# Substitutions at the interface of an antibody Fv and an HPt domain-containing protein

An arginine on a helix, held between aspartates from both antibody chains, marked the modeled binding site on the target, an HPt domain-containing protein from Pseudoalteromonas. All complexes were computed, and the binding outcomes drawn from them were predictions rather than measurements.

Target sequence: MESNNAQLTRLNQQTLIDLIGEDLPTIAKFQRDFVTQAESSCKLFLSAYSNAAYPELKEHAHFLKTSARAIGAERCSEYLAQLEEAALSADRQHCRSLLINIAQEVKALNALIN

Starting Fv: VH: QVQLQESGPGLVKPSETLSLTCTVSGFSISNSAWHWVRQAPGKGLEWLGVILSTGKTYYNTPFTSRLTISVDTSKNQFSLKLSSVTAADTAVYYCARVDLDYLLHWGQGTLVTVSS VL: EIVLTQSPDFQSVTPKEKVTITCRASQSVSDDLHWYQQKPDQSPKLLIKHASELHSGIPSRFSGSGSGTDFTLTINSLEAEDAATYYCQQTLRRHKTFGQGTKLEIK

Folding the sequences together gives this model.
């Protein structure tokens, strides 16, 4: 039997609370810093993809994934994990689909956090 | 809207350096990769090279020793220099912005003639 | 280097006809194949991206198909304004390449 609730949370607010306690101003700062980092990383993803630089693409995806996981951006983190794997196998079509999804997710996170 | 405009001398003497500038409006040059493409009269499109948002460049093989692409972020411009030109370098030169991996925004093109 | 060979080089066409242009890659390019239209004295314009995705604002009479090595651009009911040169481009590799072009003229 399959679970119909397999969709991941866009932003799990409890994740940072579990890590650093209920310091809400600090949590908000980490979330804003993540959006800034994510927007910069998306530019790096596009440059690496358009140049078929898969090792660079994998490295950039891994770096942002660590930050996404830490702030509770679970849907973003899952896309980035898949991008790492797709880049490792040079699966260009899958990389392209994931880049589109990640860009949309970062925009949605920006609207949610800011 | 994003607009690209090539500018530079239309006539260049053989053995000199062809130098062109692409002025970008409606988009920050730091946020994309930028290409140069040329088209000799009556011929097809030829990809010359790209500069990535990181500043890294990649050039088409025949041009690796002669071509330099650079960015001036303060002017929102990127440029092309092609050294040691010959008549074979006579072409319309286009600048372009890549979106994902296809060339979405193109300049109007500028004809450069290499003639004695 | 990935070579793209278009067919035909030139075609004289009648309005309302269905026109088919092919692009064959020397090795697989997956679906990293795009089509551009260039009218006389104009810069190229994107028509089709990733083999079959119609770009926003392009008339629905244009379509693309194929994957791997064999690709087709189709104009289902040609209009006079479609007289132009058409180029395929692959972006699978760092070194981008264009097909040699297919020129369509109105008969």
């Amino acid at each position: 039997m399959e679970s119909n609730n397999a969709q991941l949370t866009r932003l799990n607010q409890q994740t940072l609370i579990d890590l650093i306690g209920e310091d809400l101003p600090t949590i908000a700062k980490f979330q804003r810093d993540f959006v800034t980092q994510a927007e910069s990383s998306c530019k790096l993803f596009l440059s690496a993809y358009s140049n078929a630089a898969y090792p660079e693409l994998k490295e950039h995806a891994h770096f942002l994934k660590t930050s996404a996981r830490a702030i509770g951006a679970e849907r973003c983190s899952e896309y980035l994990a898949q991008l790492e794997e797709a880049a490792l196998s040079a699966d260009r079509q899958h990389c392209r689909s994931l880049l589109i999804n990640i860009a949309q997710e970062v925009k949605a996170l920006n609207a949610l956090i800011n | 809207q994003v607009q690209l405009q090539e500018s530079g001398p239309g006539l260049v003497k053989p053995s000199e350096t062809l130098s062109l500038t692409c002025t970008v409006s409606g988009f920050s040059i730091s946020n994309s990769a930028w290409h140069w493409v040329r088209q000799a009269p009556g011929k097809g499109l030829e990809w010359l090279g790209v500069i990535l948002s990181t500043g890294k460049t990649y050039y088409n093989t025949p041009f690796t020793s002669r071509l330099t692409i650079s960015v001036d972020t303060s002017k929102n411009q990127f440029s092309l220099k092609l050294s040691s030109v010959t008549a074979a370098d006579t072409a319309v030169y286009y600048c372009a912005r890549v979106d994902l991996d296809y060339l979405l925004h193109w300049g109007q093109g500028t004809l450069v003639t290499v003639s004695s | 280097e990935i070579v793209l060979t278009q067919s035909p080089d030139f075609q004289s066409v009648t309005p309302k006809e269905k026109v088919t242009i092919t692009c064959r890659a020397s090795q697989s390019v997956s679906d990293d194949l795009h089509w551009y239209q260039q009218k006389p004295d104009q810069s190229p314009k994107l028509l089709i991206k990733h083999a079959s995705e119609l770009h926003s604002g392009i008339p629905s009479r244009f379509s693309g198909s194929g994957s791997g090595t064999d690709f087709t651009l189709t104009i289902n009911s040609l209009e006079a304004e479609d007289a132009a040169t058409y180029y395929c481009q692959q972006t699978l590799r760092r070194h981008k390449t264009f097909g040699q072009g297919t020129k369509l003229e109105i008969k």

The prefixes H: and L: denote the binder's heavy and light chains, each numbered sequentially; target residues have no prefix. Initially, Arg92 formed salt bridges with H:Asp101 and L:Asp32, Arg96 paired with L:Asp31 and L:Asp32, and both chains met Asn51. Each design was built on and compared with the incumbent, the best design up to that point.

## CDR-L3 beside Asn51

The first design, L:Arg94→Glu, replaced a residue that rested against Asn51. Benchmarked against the starting Fv, it ranked higher for predicted binding and became the incumbent. The glutamate kept the packing and added a backbone hydrogen bond to Asn51, while H:Lys56 gained a salt bridge to Glu56. These contacts, or reduced positive charge near an arginine-bearing site, may have contributed.

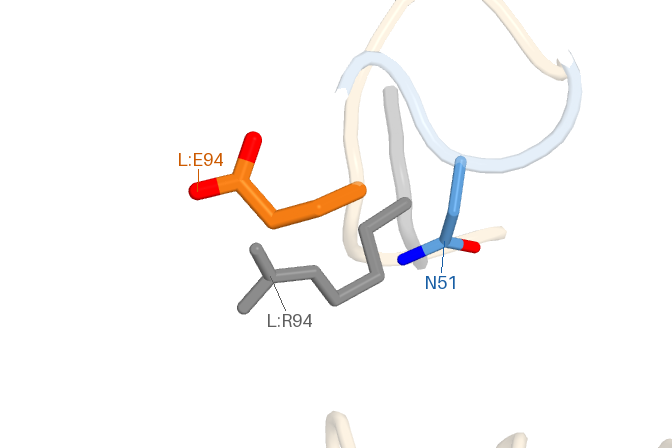
L:Arg94→Glu beside Asn51, with the old side chain gray, the new one orange and target residues blue. Here and below, any dashes link polar atoms that lie close in one sampled model; the discussion ignores those that don't recur across predictions.

L:Arg93→Pro + L:Glu94→Arg altered a residue that grazed Ala52 and reverted the one bonded to Asn51. The pair was annotated as strongly affinity-reducing in the prediction, and no reliable pose emerged. Because the starting Fv had accommodated L:Arg94, distortion of the loop by proline was a plausible cause.

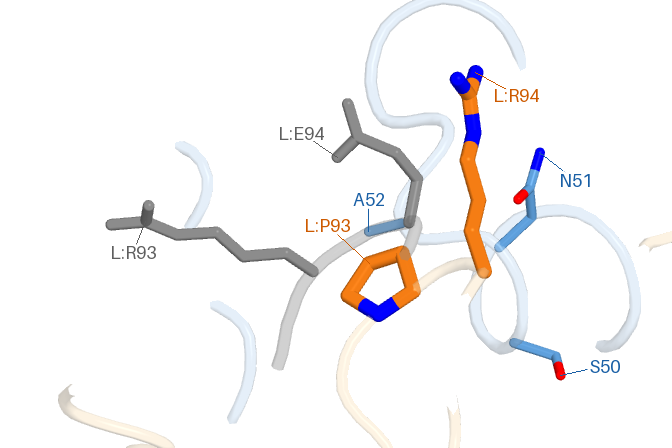
L:Arg93→Pro + L:Glu94→Arg near Ser50, Asn51 and Ala52.

## Polar contacts along the target helices

H:Lys56→Ile + H:Asp101→Gly removed the CDR-H2 partner of Glu56 and a CDR-H3 aspartate that bridged to Arg92 and lay against Tyr49. The computed verdict was severely destabilizing for binding. The Fv could not be placed with confidence, possibly because both charge pairs were lost, although their effects were not separated.

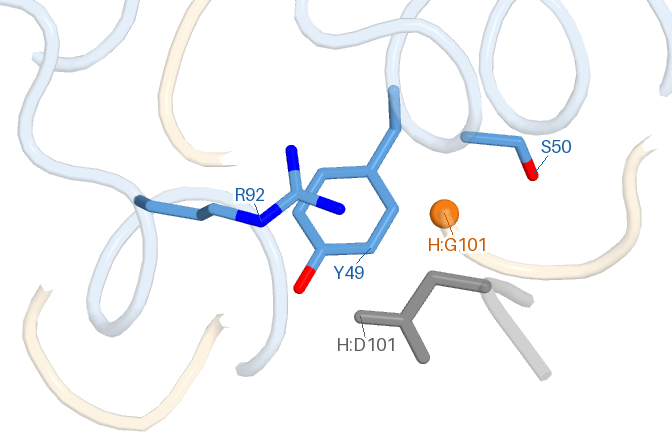
H:Asp101→Gly with Tyr49, Ser50 and Arg92.

In H:Ser53→His + L:Asp31→Pro, the serine had hydrogen-bonded to Ser47, and the CDR-L1 aspartate had bonded to Gln93 and paired with Arg96. When the pair was modeled, the complex was greatly destabilized and its geometry became uncertain. Histidine may have crowded Ser47, and proline offered no charge for Arg96.

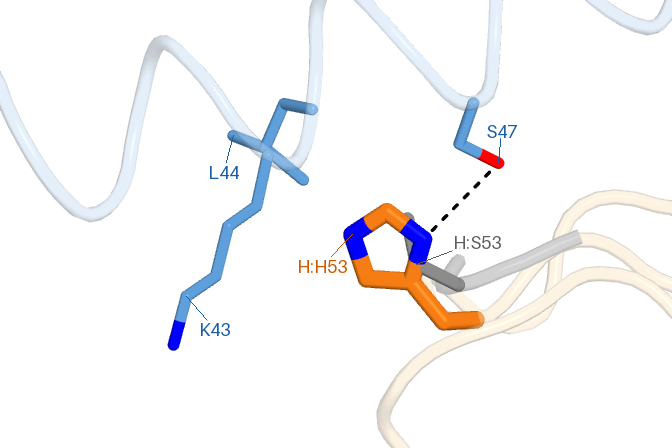
H:Ser53→His with Lys43, Leu44 and Ser47.

L:Thr91→Gln changed a CDR-L3 residue whose backbone hydrogen-bonded to Arg92. Against the incumbent, it ranked far lower for predicted binding and gave no dependable pose. A backbone bond need not depend on the side chain, so the longer glutamine perhaps displaced the loop that presented it.

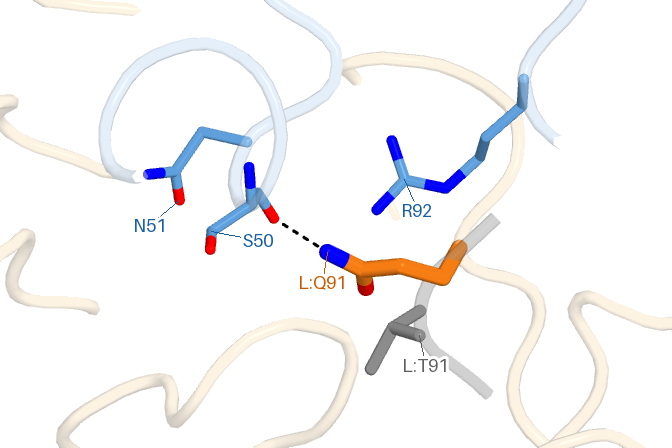
L:Thr91→Gln near Ser50, Asn51 and Arg92.

H:Asn31→Ser + L:Lys96→Pro replaced a CDR-H1 contact with Lys43 and a CDR-L3 lysine that hydrogen-bonded to Asn51 and the Ser50 backbone. The prediction marked the pair as sharply affinity-reducing, with the binding mode unresolved. Proline could not donate the lysine's hydrogen bonds, a possible explanation that did not exclude a cost from the serine.

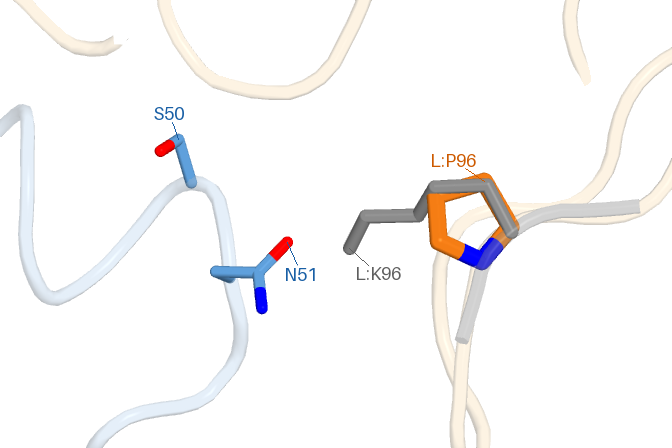
L:Lys96→Pro near Ser50 and Asn51, with the variant superposed on the earlier pose.

L:Asp31→Tyr + L:His50→Tyr changed two neighbors of Arg96: the aspartate that also bonded to Gln93, and a CDR-L2 histidine lying against the arginine. The modeled verdict was heavily destabilizing for binding, and no trustworthy pose was obtained. Two bulky, neutral rings were probably a poor exchange for a compact arrangement containing a salt bridge.

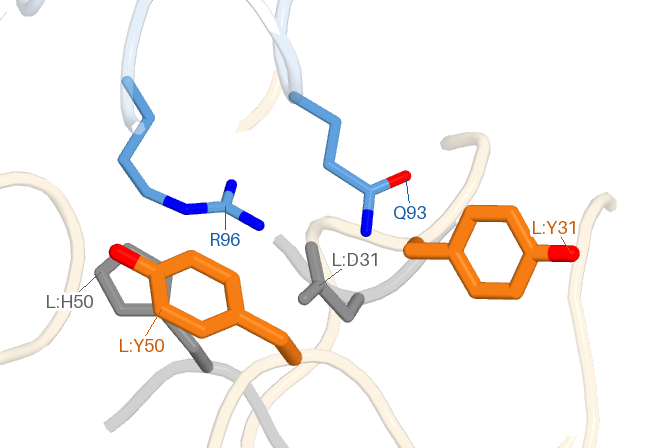
L:Asp31→Tyr + L:His50→Tyr with Gln93 and Arg96.

H:Leu52→Gln + L:Arg93→Met exchanged a CDR-H2 leucine packed against Asn51 and the arginine skimming Ala52. In the model, the complex was destabilized. The glutamine lay against Ser47 and hydrogen-bonded to Ser50 and Asn51, the methionine brushed Ser50, and H:Tyr58 gained a bond to Asn51. However, H:Ser53 lost its bonds to Ser47 and H:Asn31 its packing on Lys43, suggesting that the new polar contacts did not repay those displaced.

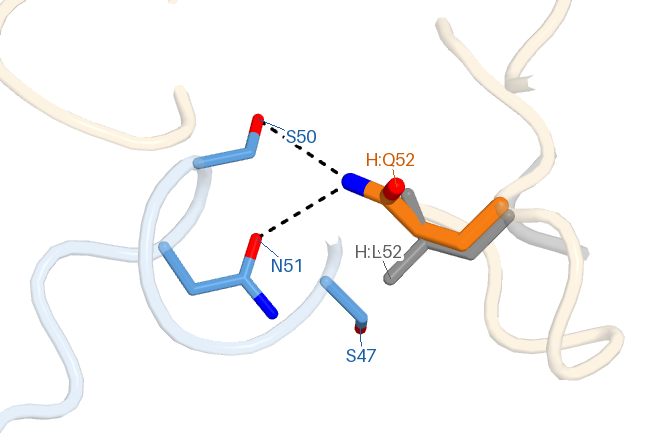
H:Leu52→Gln with Ser47, Ser50 and Asn51, the earlier binder superposed on the new pose.

## The rim and the Tyr49 contact

H:Thr54→Ser + L:Leu92→Tyr involved only glancing contacts, the threonine's with Leu44 and His60 and the leucine's with Ala52, Tyr54 and Arg92. Benchmarked against the incumbent, the design ranked far higher for predicted binding, and both substitutions were carried forward. The serine remained marginal at Leu44, as did the tyrosine at Ala52 and Arg92, while H:Asp101 gained packing against Ser50. These small changes did not explain so large a gain.

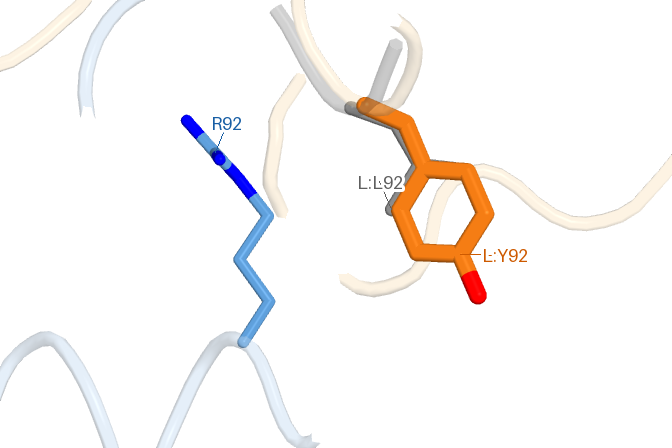
L:Leu92→Tyr beside Arg92.

In H:Leu100→Ile + L:Ser30→Gly, the CDR-H3 leucine had contacted Tyr49 and Arg96, and the CDR-L1 serine had hydrogen-bonded to Gln93. The predicted annotation was approximately affinity-neutral, and the incumbent stayed. Isoleucine retained only Tyr49, and glycine made no persistent contact. Either the lost interactions mattered little or opposing effects canceled.

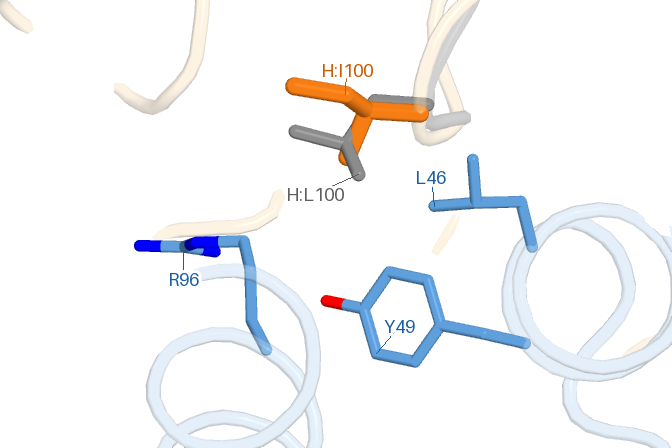
H:Leu100→Ile with Leu46, Tyr49 and Arg96.

H:Lys56→Arg + H:Leu100→Ile combined the same leucine substitution with replacement of a lysine that by then only grazed Glu56. The computed verdict was stabilizing for binding, and this design became the incumbent. The arginine likewise scarcely reached Glu56, and isoleucine again rested on Tyr49. Arginine may have helped electrostatically, or isoleucine may have offered a benefit previously masked by L:Ser30→Gly; the contacts did not settle this.

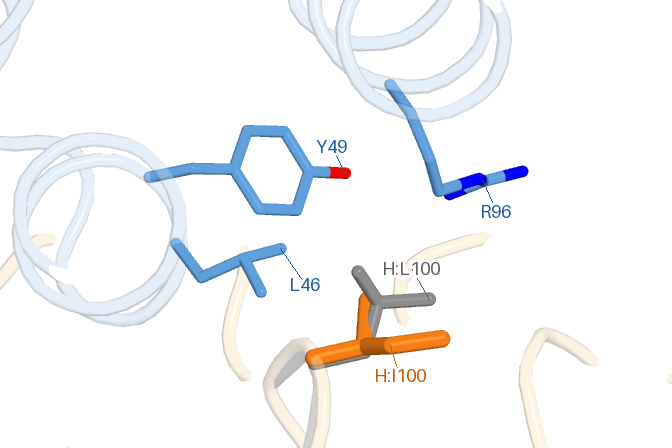
H:Leu100→Ile, as paired with H:Lys56→Arg, near Leu46, Tyr49 and Arg96.

L:Arg93→Tyr changed only the residue at the edge of Ala52. When it was modeled, the complex was essentially unaffected, and the substitution was not retained. Tyrosine made similarly faint contact, consistent with a side chain contributing little to the interface.

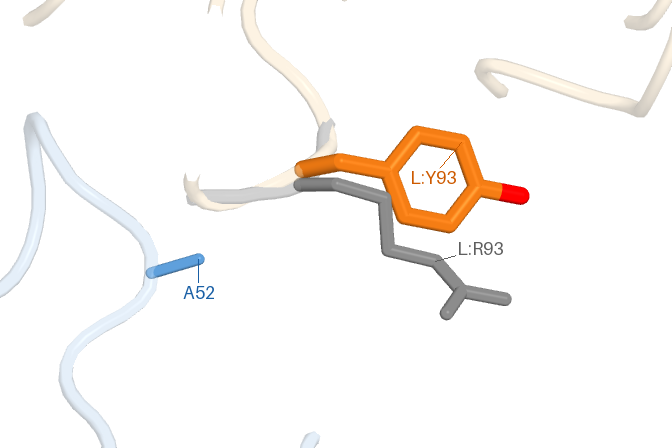
L:Arg93→Tyr beside Ala52.

## CDR-H2 against Asn51

H:Leu52→Tyr enlarged the residue lying against Asn51. Relative to the incumbent, it ranked far lower for predicted binding, and its placement was uncertain. The ring was probably too large for the space that leucine filled.

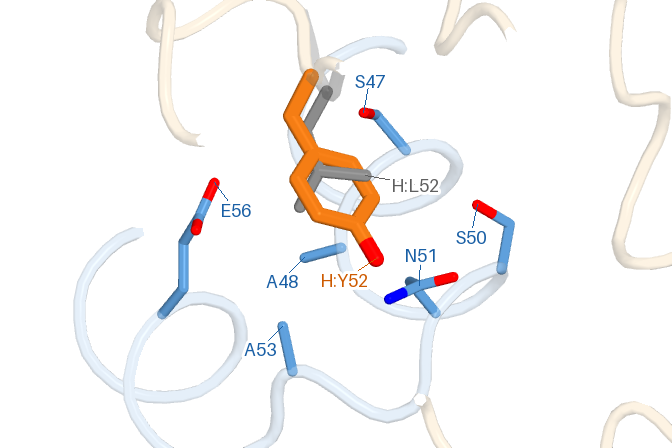
H:Leu52→Tyr superposed on the earlier pose, near Ser47, Ser50, Asn51 and Glu56.

H:Tyr58→Leu replaced another packing partner of Asn51. It was annotated as strongly affinity-reducing in the prediction, without a credible pose. A smaller, branched side chain presumably could not reproduce the reach and flat surface of the ring.

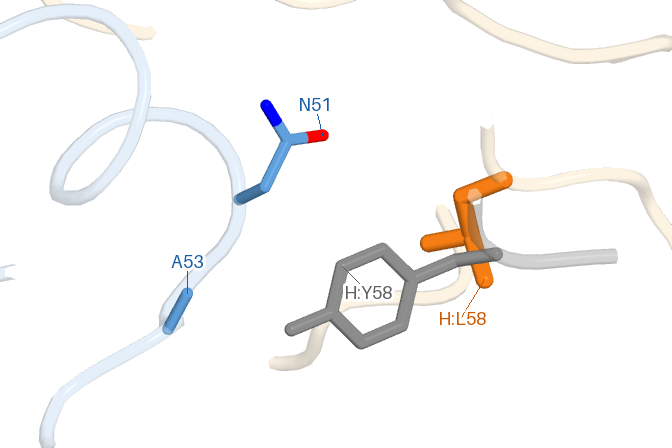
H:Tyr58→Leu with Asn51 and Ala53.

H:Leu52→Arg + L:Asp32→Trp changed the leucine on Asn51 and the CDR-L1 aspartate bridging Arg92 and Arg96. The modeled verdict was severely destabilizing for binding, and no well-defined complex resulted. Crowding near Asn51, loss of the salt bridges, or both could have been responsible.

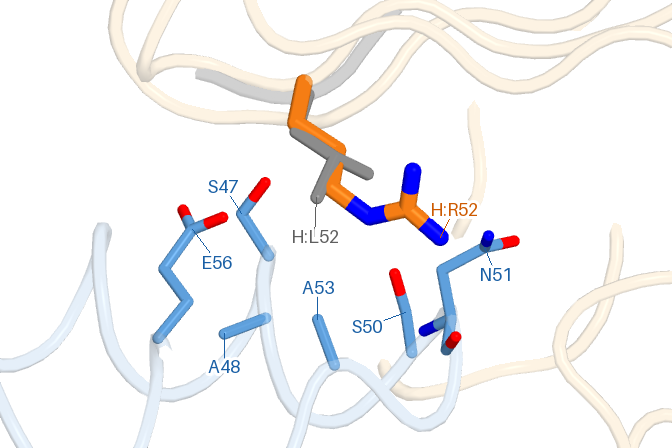
H:Leu52→Arg superposed on the earlier pose, near Ser47, Ser50, Asn51 and Glu56.

## The interface as a whole

The best design carried H:Thr54→Ser + H:Lys56→Arg + H:Leu100→Ile + L:Leu92→Tyr + L:Arg94→Glu. It ranked far above the starting Fv for predicted binding, with a confidently modeled interface.

Final Fv: VH: QVQLQESGPGLVKPSETLSLTCTVSGFSISNSAWHWVRQAPGKGLEWLGVILSSGRTYYNTPFTSRLTISVDTSKNQFSLKLSSVTAADTAVYYCARVDIDYLLHWGQGTLVTVSS VL: EIVLTQSPDFQSVTPKEKVTITCRASQSVSDDLHWYQQKPDQSPKLLIKHASELHSGIPSRFSGSGSGTDFTLTINSLEAEDAATYYCQQTYREHKTFGQGTKLEIK

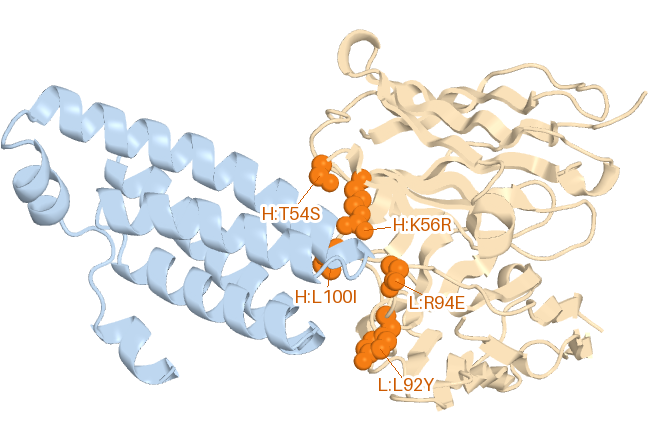
The final complex, with the target pale blue, the binder pale orange and side chains differing from the start as orange spheres.

The predictions favored acidic side chains facing Arg92 and Arg96, supplied by H:Asp101, L:Asp31 and L:Asp32, although each was replaced only alongside another substitution. Around Asn51 they favored leucine at H:52, an aromatic ring at H:58 and glutamate over arginine at L:94, while compact threonine suited L:91 beside Arg92. The best design also kept a small hydrogen-bonding residue at H:53 for Ser47, a lysine donor at L:96 for Ser50 and Asn51, and an aliphatic residue at H:100 for Tyr49.

Predicted gains came from designs that preserved the central contacts and mostly adjusted their surroundings. The models disfavored designs that removed the aspartates, put bulkier or polar residues at H:52, or introduced proline into the light-chain contact loops, though proline was never the sole change from an incumbent.